Side-chain replacements in a nanobody designed against a bacterial PilZ domain protein

The target is a bacterial PilZ domain-containing protein: MFSRKTNDLLFEFFDEERRAFFRVKPSSKKPITVSIGRNRYKVKDIGAGGMSIYRSVEDKGLERGKKYPFKITLPLINEVISGTFRIVDISDRAYHCIFVNLGIEKREKVHLFVLERQKEELRAKRTS

The starting nanobody, numbered sequentially along its chain, is: QVQLVESGGGLVQAGGSLRLSCAASRSVSHILIMGWYRQAPGKQRELVADINKYGKTDYADSVKGRFTIARDNAKNTAYLQMNSLKPEDTAVYYCNAILLRTRLQELWGQGTQVTVSS

Predicted starting complex, target first:
């Protein structure tokens, strides 16, 4: 029980299953937008399987079950990814998206961004 | 399965240098990060240094300026140059790699002892 705080310092110990489901939020200083056609959406969180993006009050909206082409720039690694995702759920504030057949090179870039963002979060905690 | 093979550890006097090497036991692709962790008796394992596939490095504050990490992506090998060694650097050093196959996988070496005598 008391080792949970010590285990927080060890959470860099990689658990394959945990990493596969892990999502990160963009830093407040480097927000991420995703482009879908002419529309831009702020990214709420992103992980290996997909992302959540904030809804815009002004657009006509995205439809549950539909696929959309997207383009995103991943800070920290300075890579651009284009692909397709599907809307799997819509909440009051966000669209929840999963990637559709993202190839190995693009999956690699998403994973590396997530890992580098996690390191950034860890460094911020250790310096505080 | 793929294994990480470490070499280069040993006994050295304070102020000395050692170079650690870590190689994958066979060719693998998509190694995202390679790095070194260390664990001294009675302490928790800590990051020493890592390097991603694009060459971005991170160092623990305690080794910054003294240790240098590099990797050779073609050989799936990482190197840790350890200069100005202190007794506090005494630990078992573990190579670590994060790679992507179907999912992310983490590999650990068996560890190599580094002992710095005063």
């Amino acid at each position: 029980m008391f080792s949970r705080k010590t285990n927080d310092l060890l959470f860099e110990f990689f658990d394959e299953e945990r990493r596969a489901f892990f999502r990160v939020k963009p830093s407040s200083k480097k927000p991420i937008t995703v482009s879908i056609g002419r529309n831009r959406y702020k990214v709420k969180d992103i992980g290996a399987g997909g992302m959540s993006i904030y809804r815009s009050v002004e657009d006509k909206g995205l439809e549950r079950g539909k696929k959309y082409p997207f383009k995103i720039t991943l800070p920290l690694i300075n890579e651009v990814i284009s692909g397709t995702f599907r809307i799997v759920d819509i909440s009051d504030r966000a669209y929840h998206c999963i990637f559709v057949n993202l190839g190995i090179e693009k999956r690699e870039k998403v994973h590396l961004f997530v890992l580098e963002r996690q390191k950034e979060e860890l460094r911020a905690k250790r310096t505080s | 399965q793929v294994q990480l093979v470490e070499s280069g550890g040993g006994l050295v006097q304070a102020g000395g240098s050692l170079r650690l090497s870590c190689a994958a036991s066979r060719s693998v692709s998509h190694i995202l990060i390679m790095g070194w962790y260390r664990q001294a008796p009675g302490k928790q394992r800590e990051l020493v240094a890592d390097i991603n596939k694009y060459g971005k490095t991170d160092y623990a504050d305690s080794v910054k300026g003294r240790f240098t990490i590099a990797r050779d992506n073609a050989k799936n090998t990482a190197y840790l140059q350890m200069n100005s060694l202190k007794p506090e650097d005494t630990a078992v050093y573990y190579c670590n790699a994060i790679l992507l196959r179907t999912r992310l996988q983490e590999l650990w070496g068996q560890g190599t002892q580094v002992t710095v005598s005063s």

All structures and effects on binding described here are computed predictions, and none has been measured.

The first mutant combines L99V and Q105V in the nanobody's CDR3 loop. Leu99 has no steady contact with the target, and Gln105 only grazes target Glu16. The mutant ranks better and becomes the parent sequence. Neither valine makes a lasting contact, although the nanobody shifts on the target. Valine favors an extended backbone, so one or both replacements may help by shaping the loop.

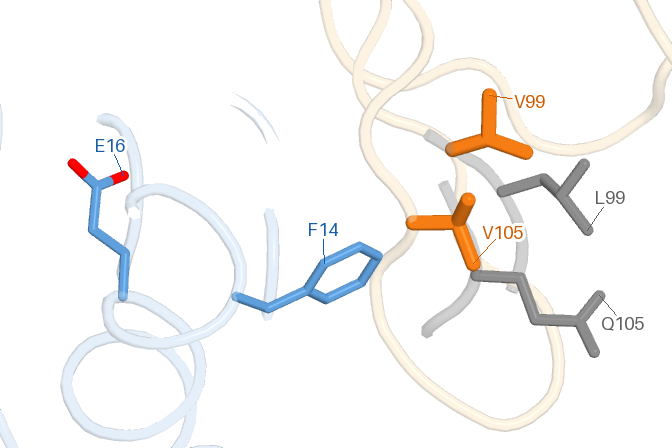
Q105V and L99V near target Phe14 and Glu16, with old side chains in gray, new ones in orange and target residues in blue. Only one of the repeated predictions is pictured each time, with dashes for its possible hydrogen bonds; only those that persist from model to model count as bonds in the text.

H30Q in CDR1 is paired with T102F in CDR3. His30 lies against target Ile104 and Glu108, hydrogen bonding to the latter, while the backbone of Thr102 hydrogen bonds to target Arg107. This mutant ranks far worse, and its position on the target is uncertain. Glutamine may be a poor substitute for the flat histidine ring, but the added phenylalanine could also be responsible.

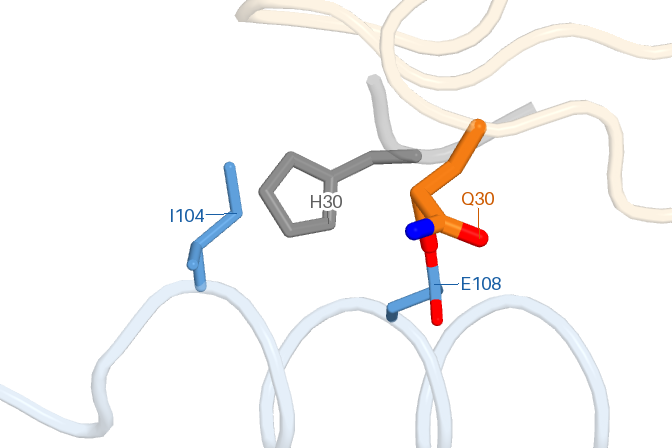
H30Q beside target Ile104 and Glu108.

K53H and Y54F alter neighbors in CDR2. Lys53 forms a salt bridge with target Glu108 and touches Leu112. Tyr54 rests on target Ile77, Glu79 and Leu112 and hydrogen bonds to Glu79. The pair ranks far worse, with no reliable binding arrangement predicted. Histidine is shorter than lysine and mostly uncharged, and phenylalanine lacks the hydroxyl, so the links to both glutamates are probably weakened.

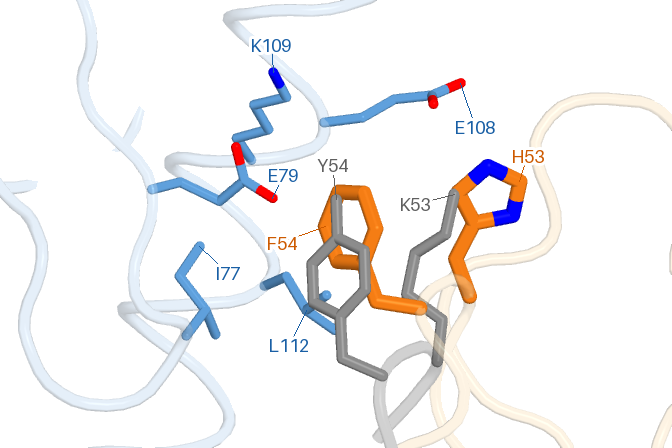
Y54F and K53H among target Ile77, Glu79, Glu108, Lys109 and Leu112.

Another mutant carries L32F and R103G. Leu32 of CDR1 nestles against Glu108, His111 and Leu112 on a target helix, whereas Arg103 of CDR3 has no steady partner. The result ranks far worse, and the complex is poorly defined. An aromatic ring may crowd the helix, or glycine may make CDR3 too flexible.

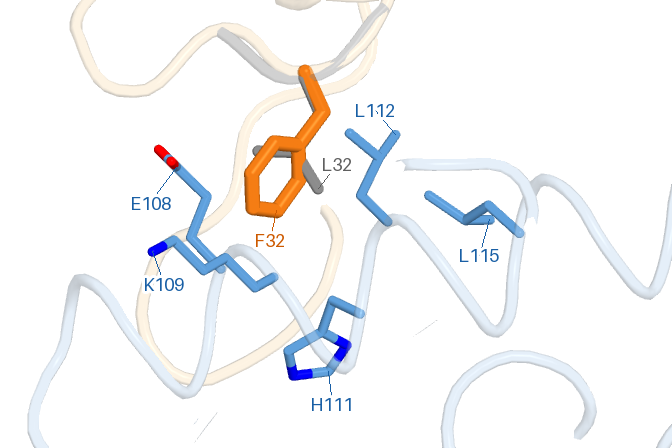
L32F overlaid on the parent's pose, near target Glu108, His111, Leu112 and Leu115.

Y54D is combined with L104I in CDR3. Tyr54 covers the target patch around Glu79, and the nanobody's Leu104 touches target His111. The mutant ranks far worse and cannot be placed with confidence. Aspartate removes the ring and would bring a negative charge near Glu79, a plausible penalty, though the different branching of isoleucine may matter too.

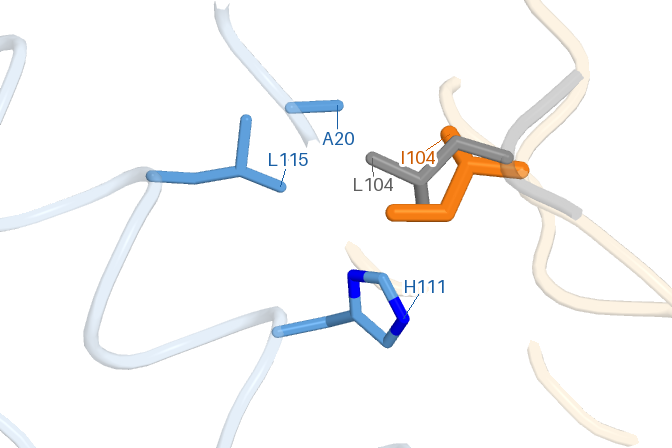
L104I overlaid on the parent's pose, near target Ala20, His111 and Leu115.

N52Y and L100W enlarge side chains in CDR2 and CDR3. Asn52 touches target Leu112 and hydrogen bonds to Glu116, while Leu100 sits among target Ile104, Arg107, Glu108 and His111. Together the replacements rank far worse, leaving no well-defined complex. Either site may lack room for a large ring.

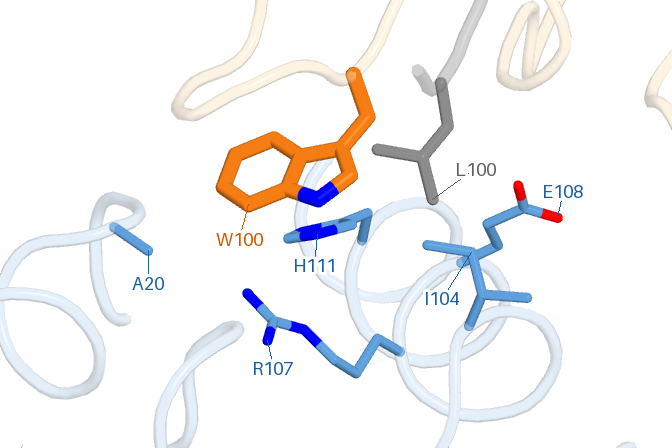
L100W among target Ala20, Ile104, Arg107, Glu108 and His111.

The single replacement T57A shortens a CDR2 residue that has no steady contact with the target. It ranks better and joins the parent sequence. Ala57 makes no lasting contact either, so the contacts do not explain the gain.

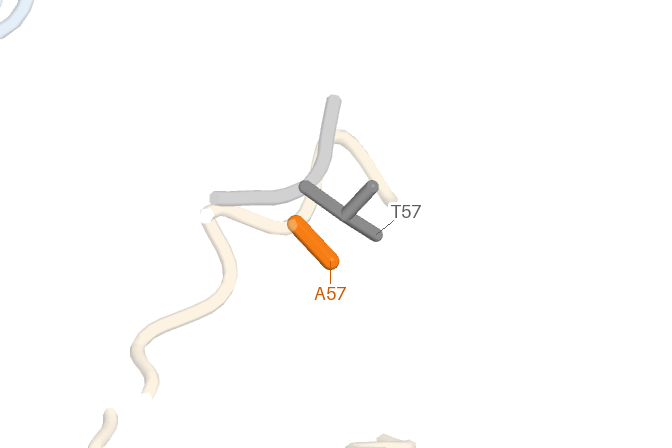
T57A, with no target residue close enough to be drawn.

A57T restores that threonine, alongside E106G in CDR3. Ala57 has no target partner, and Glu106 only brushes target Glu12, Phe13 and Phe14. The mutant ranks about the same, and the parent sequence is kept. Gly106 just reaches Phe14, the nanobody shifts, and its Ile98 gains a contact with target Leu10. The glycine may offset the loss of the favorable alanine, but it is not tested alone.

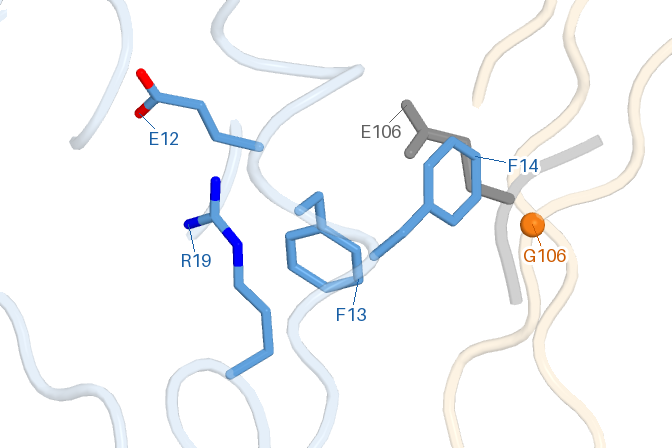
E106G near target Glu12, Phe13, Phe14 and Arg19.

Y54F now appears with L104K. In the parent sequence, Tyr54 hydrogen bonds to target Glu79, and Leu104 lies against target His111 and Leu115. This combination ranks worse. Phe54 still touches target Ile77, Glu79 and Leu112 but loses the hydrogen bond, while Lys104 keeps the leucine's partners. The nanobody also shifts, and its Lys53 leaves target Leu112. The missing hydroxyl is a likely cost, although a charge beside target Leu115 could be another.

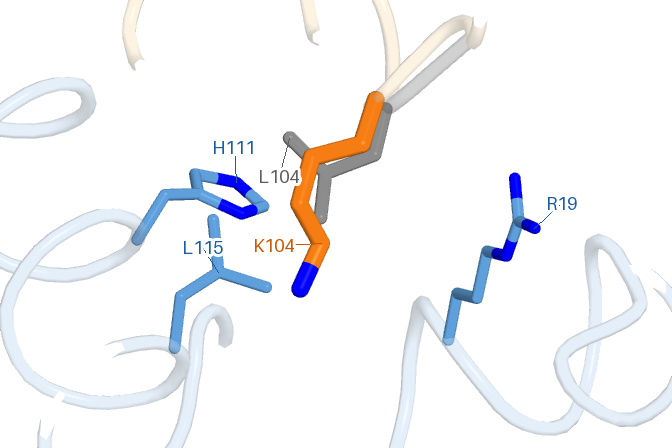
L104K near target Arg19, His111 and Leu115.

K56E reverses a charge in CDR2. Lys56 forms a salt bridge with target Glu116 but also lies near the like-charged Arg123. The mutant ranks far worse, and its placement becomes unreliable. Trading attraction to Glu116 for repulsion apparently outweighs anything gained near Arg123.

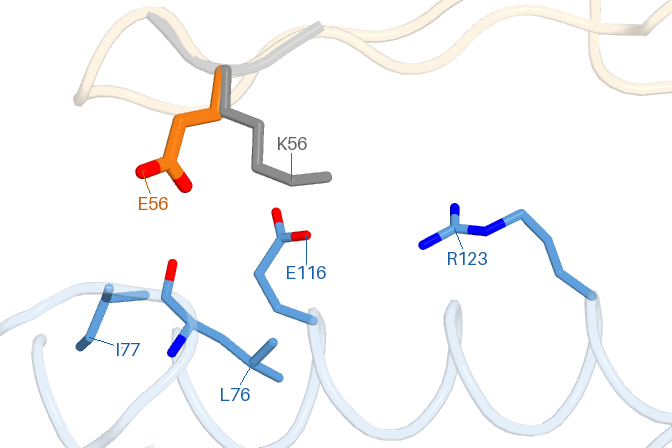
K56E overlaid on the parent's pose, near target Leu76, Ile77, Glu116 and Arg123.

L32Y is paired with D50W. Leu32 contacts target Glu108 and His111, and Asp50 of CDR2 forms a salt bridge with target Lys119. The pair ranks far worse, without a dependable model of the complex. Tryptophan cannot supply the salt bridge, and tyrosine at position 32, like phenylalanine earlier, may be too bulky.

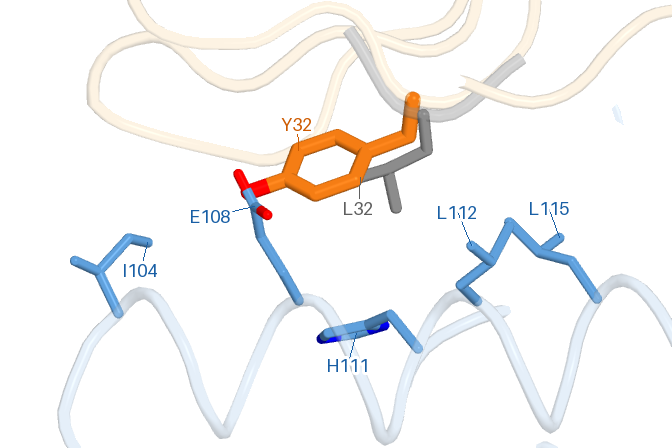
L32Y overlaid on the parent's pose, near target Ile104, Glu108, His111, Leu112 and Leu115.

Y54S comes with N96Y in CDR3. Tyr54 spans target Ile77, Glu79 and Leu112, whereas Asn96 has no steady target contact. This mutant ranks far worse and has no clear position on the target. Serine retains a hydroxyl but is probably too short to reach Glu79 or cover the nonpolar residues. Tyr96 may separately disturb the nanobody.

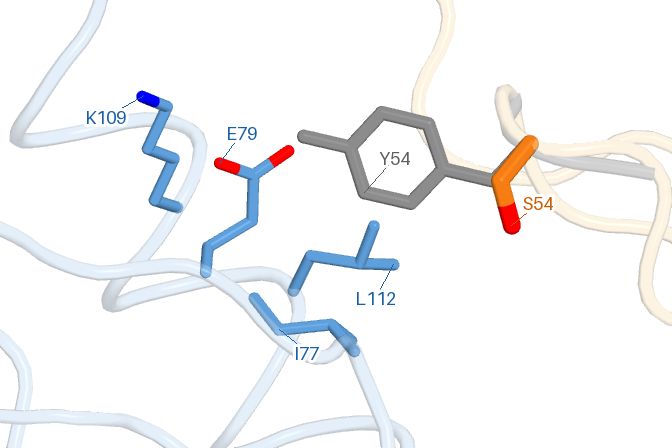
Y54S overlaid on the parent's pose, near target Ile77, Glu79, Lys109 and Leu112.

R101F and T102R change adjacent CDR3 residues. Arg101 grazes target Ile104 and Arg107, and Thr102 makes its backbone hydrogen bond to Arg107. The mutant ranks better, and both replacements enter the parent sequence. Phe101 only brushes Ile104, and Arg102 only brushes Arg107, without the hydrogen bond. That bond seems dispensable, and such light contacts do not account for the improvement.

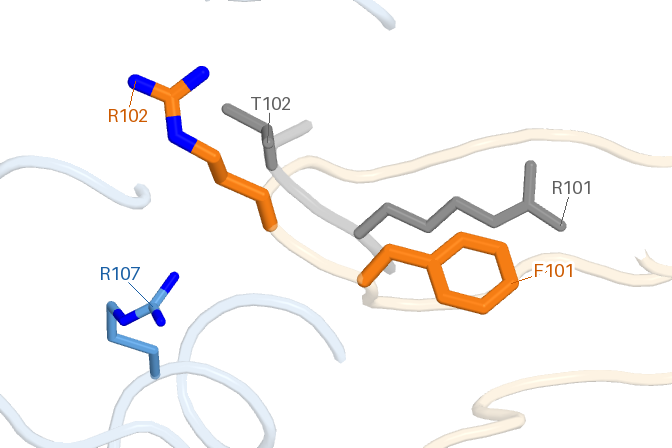
T102R and R101F beside target Arg107.

H30L and Y54H change CDR1 and CDR2 together. His30 hydrogen bonds to target Glu108 and touches Ile104, while Tyr54 hydrogen bonds to target Glu79. The combination ranks far worse, and the predicted arrangement is doubtful. Leucine cannot make the bond to Glu108, and histidine may fall short of Glu79. Either loss could explain the result.

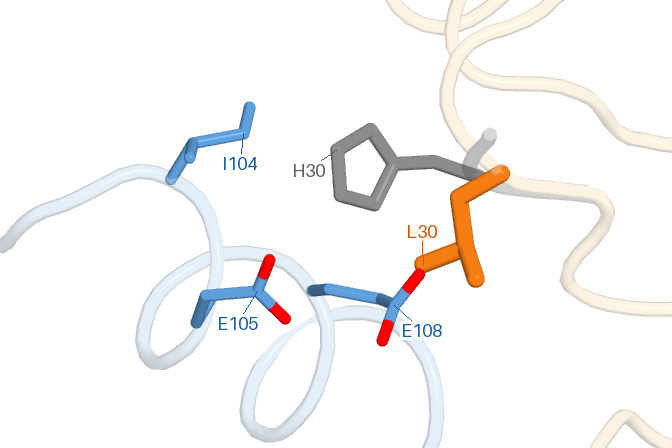
H30L overlaid on the parent's pose, near target Ile104, Glu105 and Glu108.

D58Y replaces a CDR2 aspartate that forms salt bridges with target Lys119 and Arg123, despite lying near Glu116. On its own, it ranks far worse. The nanobody adopts a different pose, with Tyr58 against target Arg64. The salt bridges presumably help hold the original orientation.

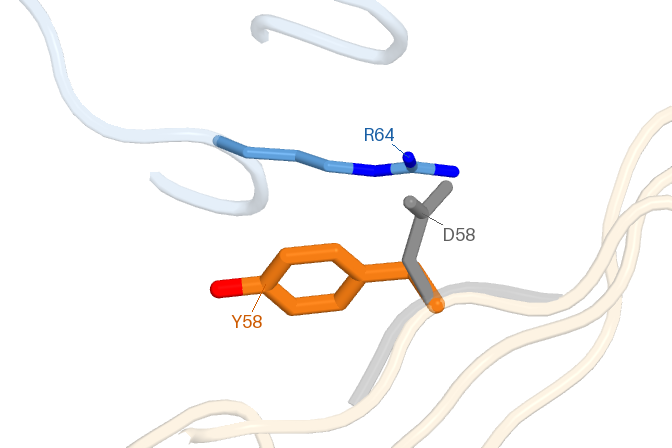
D58Y beside target Arg64, with the parent nanobody overlaid on the new pose.

L100E introduces a charge where Leu100 fits among target Ile104, Arg107, Glu108 and His111. The mutant ranks far worse, with no convincing placement. Although glutamate might pair with Arg107, it would give up nonpolar packing and approach Glu108. Together with the tryptophan mutant, this suggests a site suited to a medium-sized hydrophobic side chain.

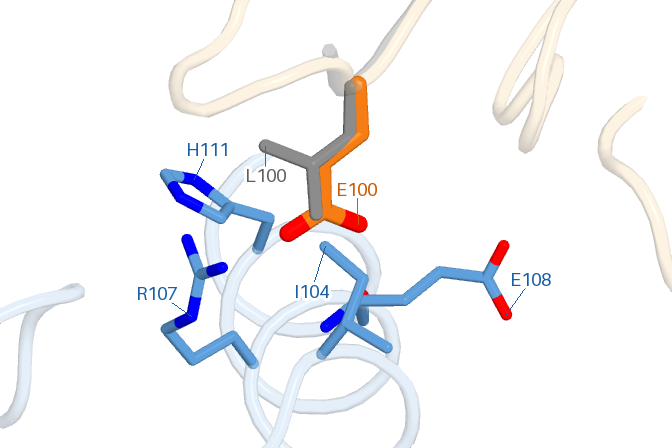
L100E overlaid on the parent's pose, among target Ile104, Arg107, Glu108 and His111.

The best design carries T57A, L99V, R101F, T102R and Q105V. It ranks far better than the starting nanobody, and its predicted interface is moderately confident. Its sequence is: QVQLVESGGGLVQAGGSLRLSCAASRSVSHILIMGWYRQAPGKQRELVADINKYGKADYADSVKGRFTIARDNAKNTAYLQMNSLKPEDTAVYYCNAIVLFRRLVELWGQGTQVTVSS

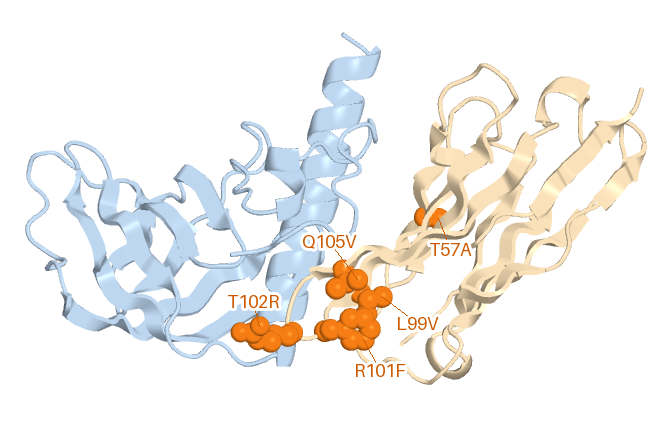
The final complex, with the target in pale blue, the nanobody in pale orange and the replaced side chains as orange spheres.

The predictions favor a binder that covers the target helix from Ile104 to Arg123 with aliphatic side chains and matched charges. The nanobody's Leu32, Ile33, Ile98, Leu100 and Leu104 supply the nonpolar surface, chiefly against target Ile104, His111, Leu112 and Leu115. Its Lys56 pairs with target Glu116, and its Asp58 with target Lys119 and Arg123. Single replacements support the leucine at position 100, the positive charge at 56 and the negative charge at 58.

Evidence from paired replacements is less direct. It favors keeping His30 and Lys53 for target Glu108, Asn52 for target Glu116, Asp50 for target Lys119, and both the ring and hydroxyl of Tyr54 for the patch around target Glu79. In the best design, Glu106 also pairs with target Arg19, and framework Trp108 rests on target Phe11. The predictions disfavor large aromatic replacements against the helix, acidic groups facing its glutamates and the loss of salt bridges. The predicted gains come from positions 57, 99, 101, 102 and 105, where the side chains touch the target lightly or not at all.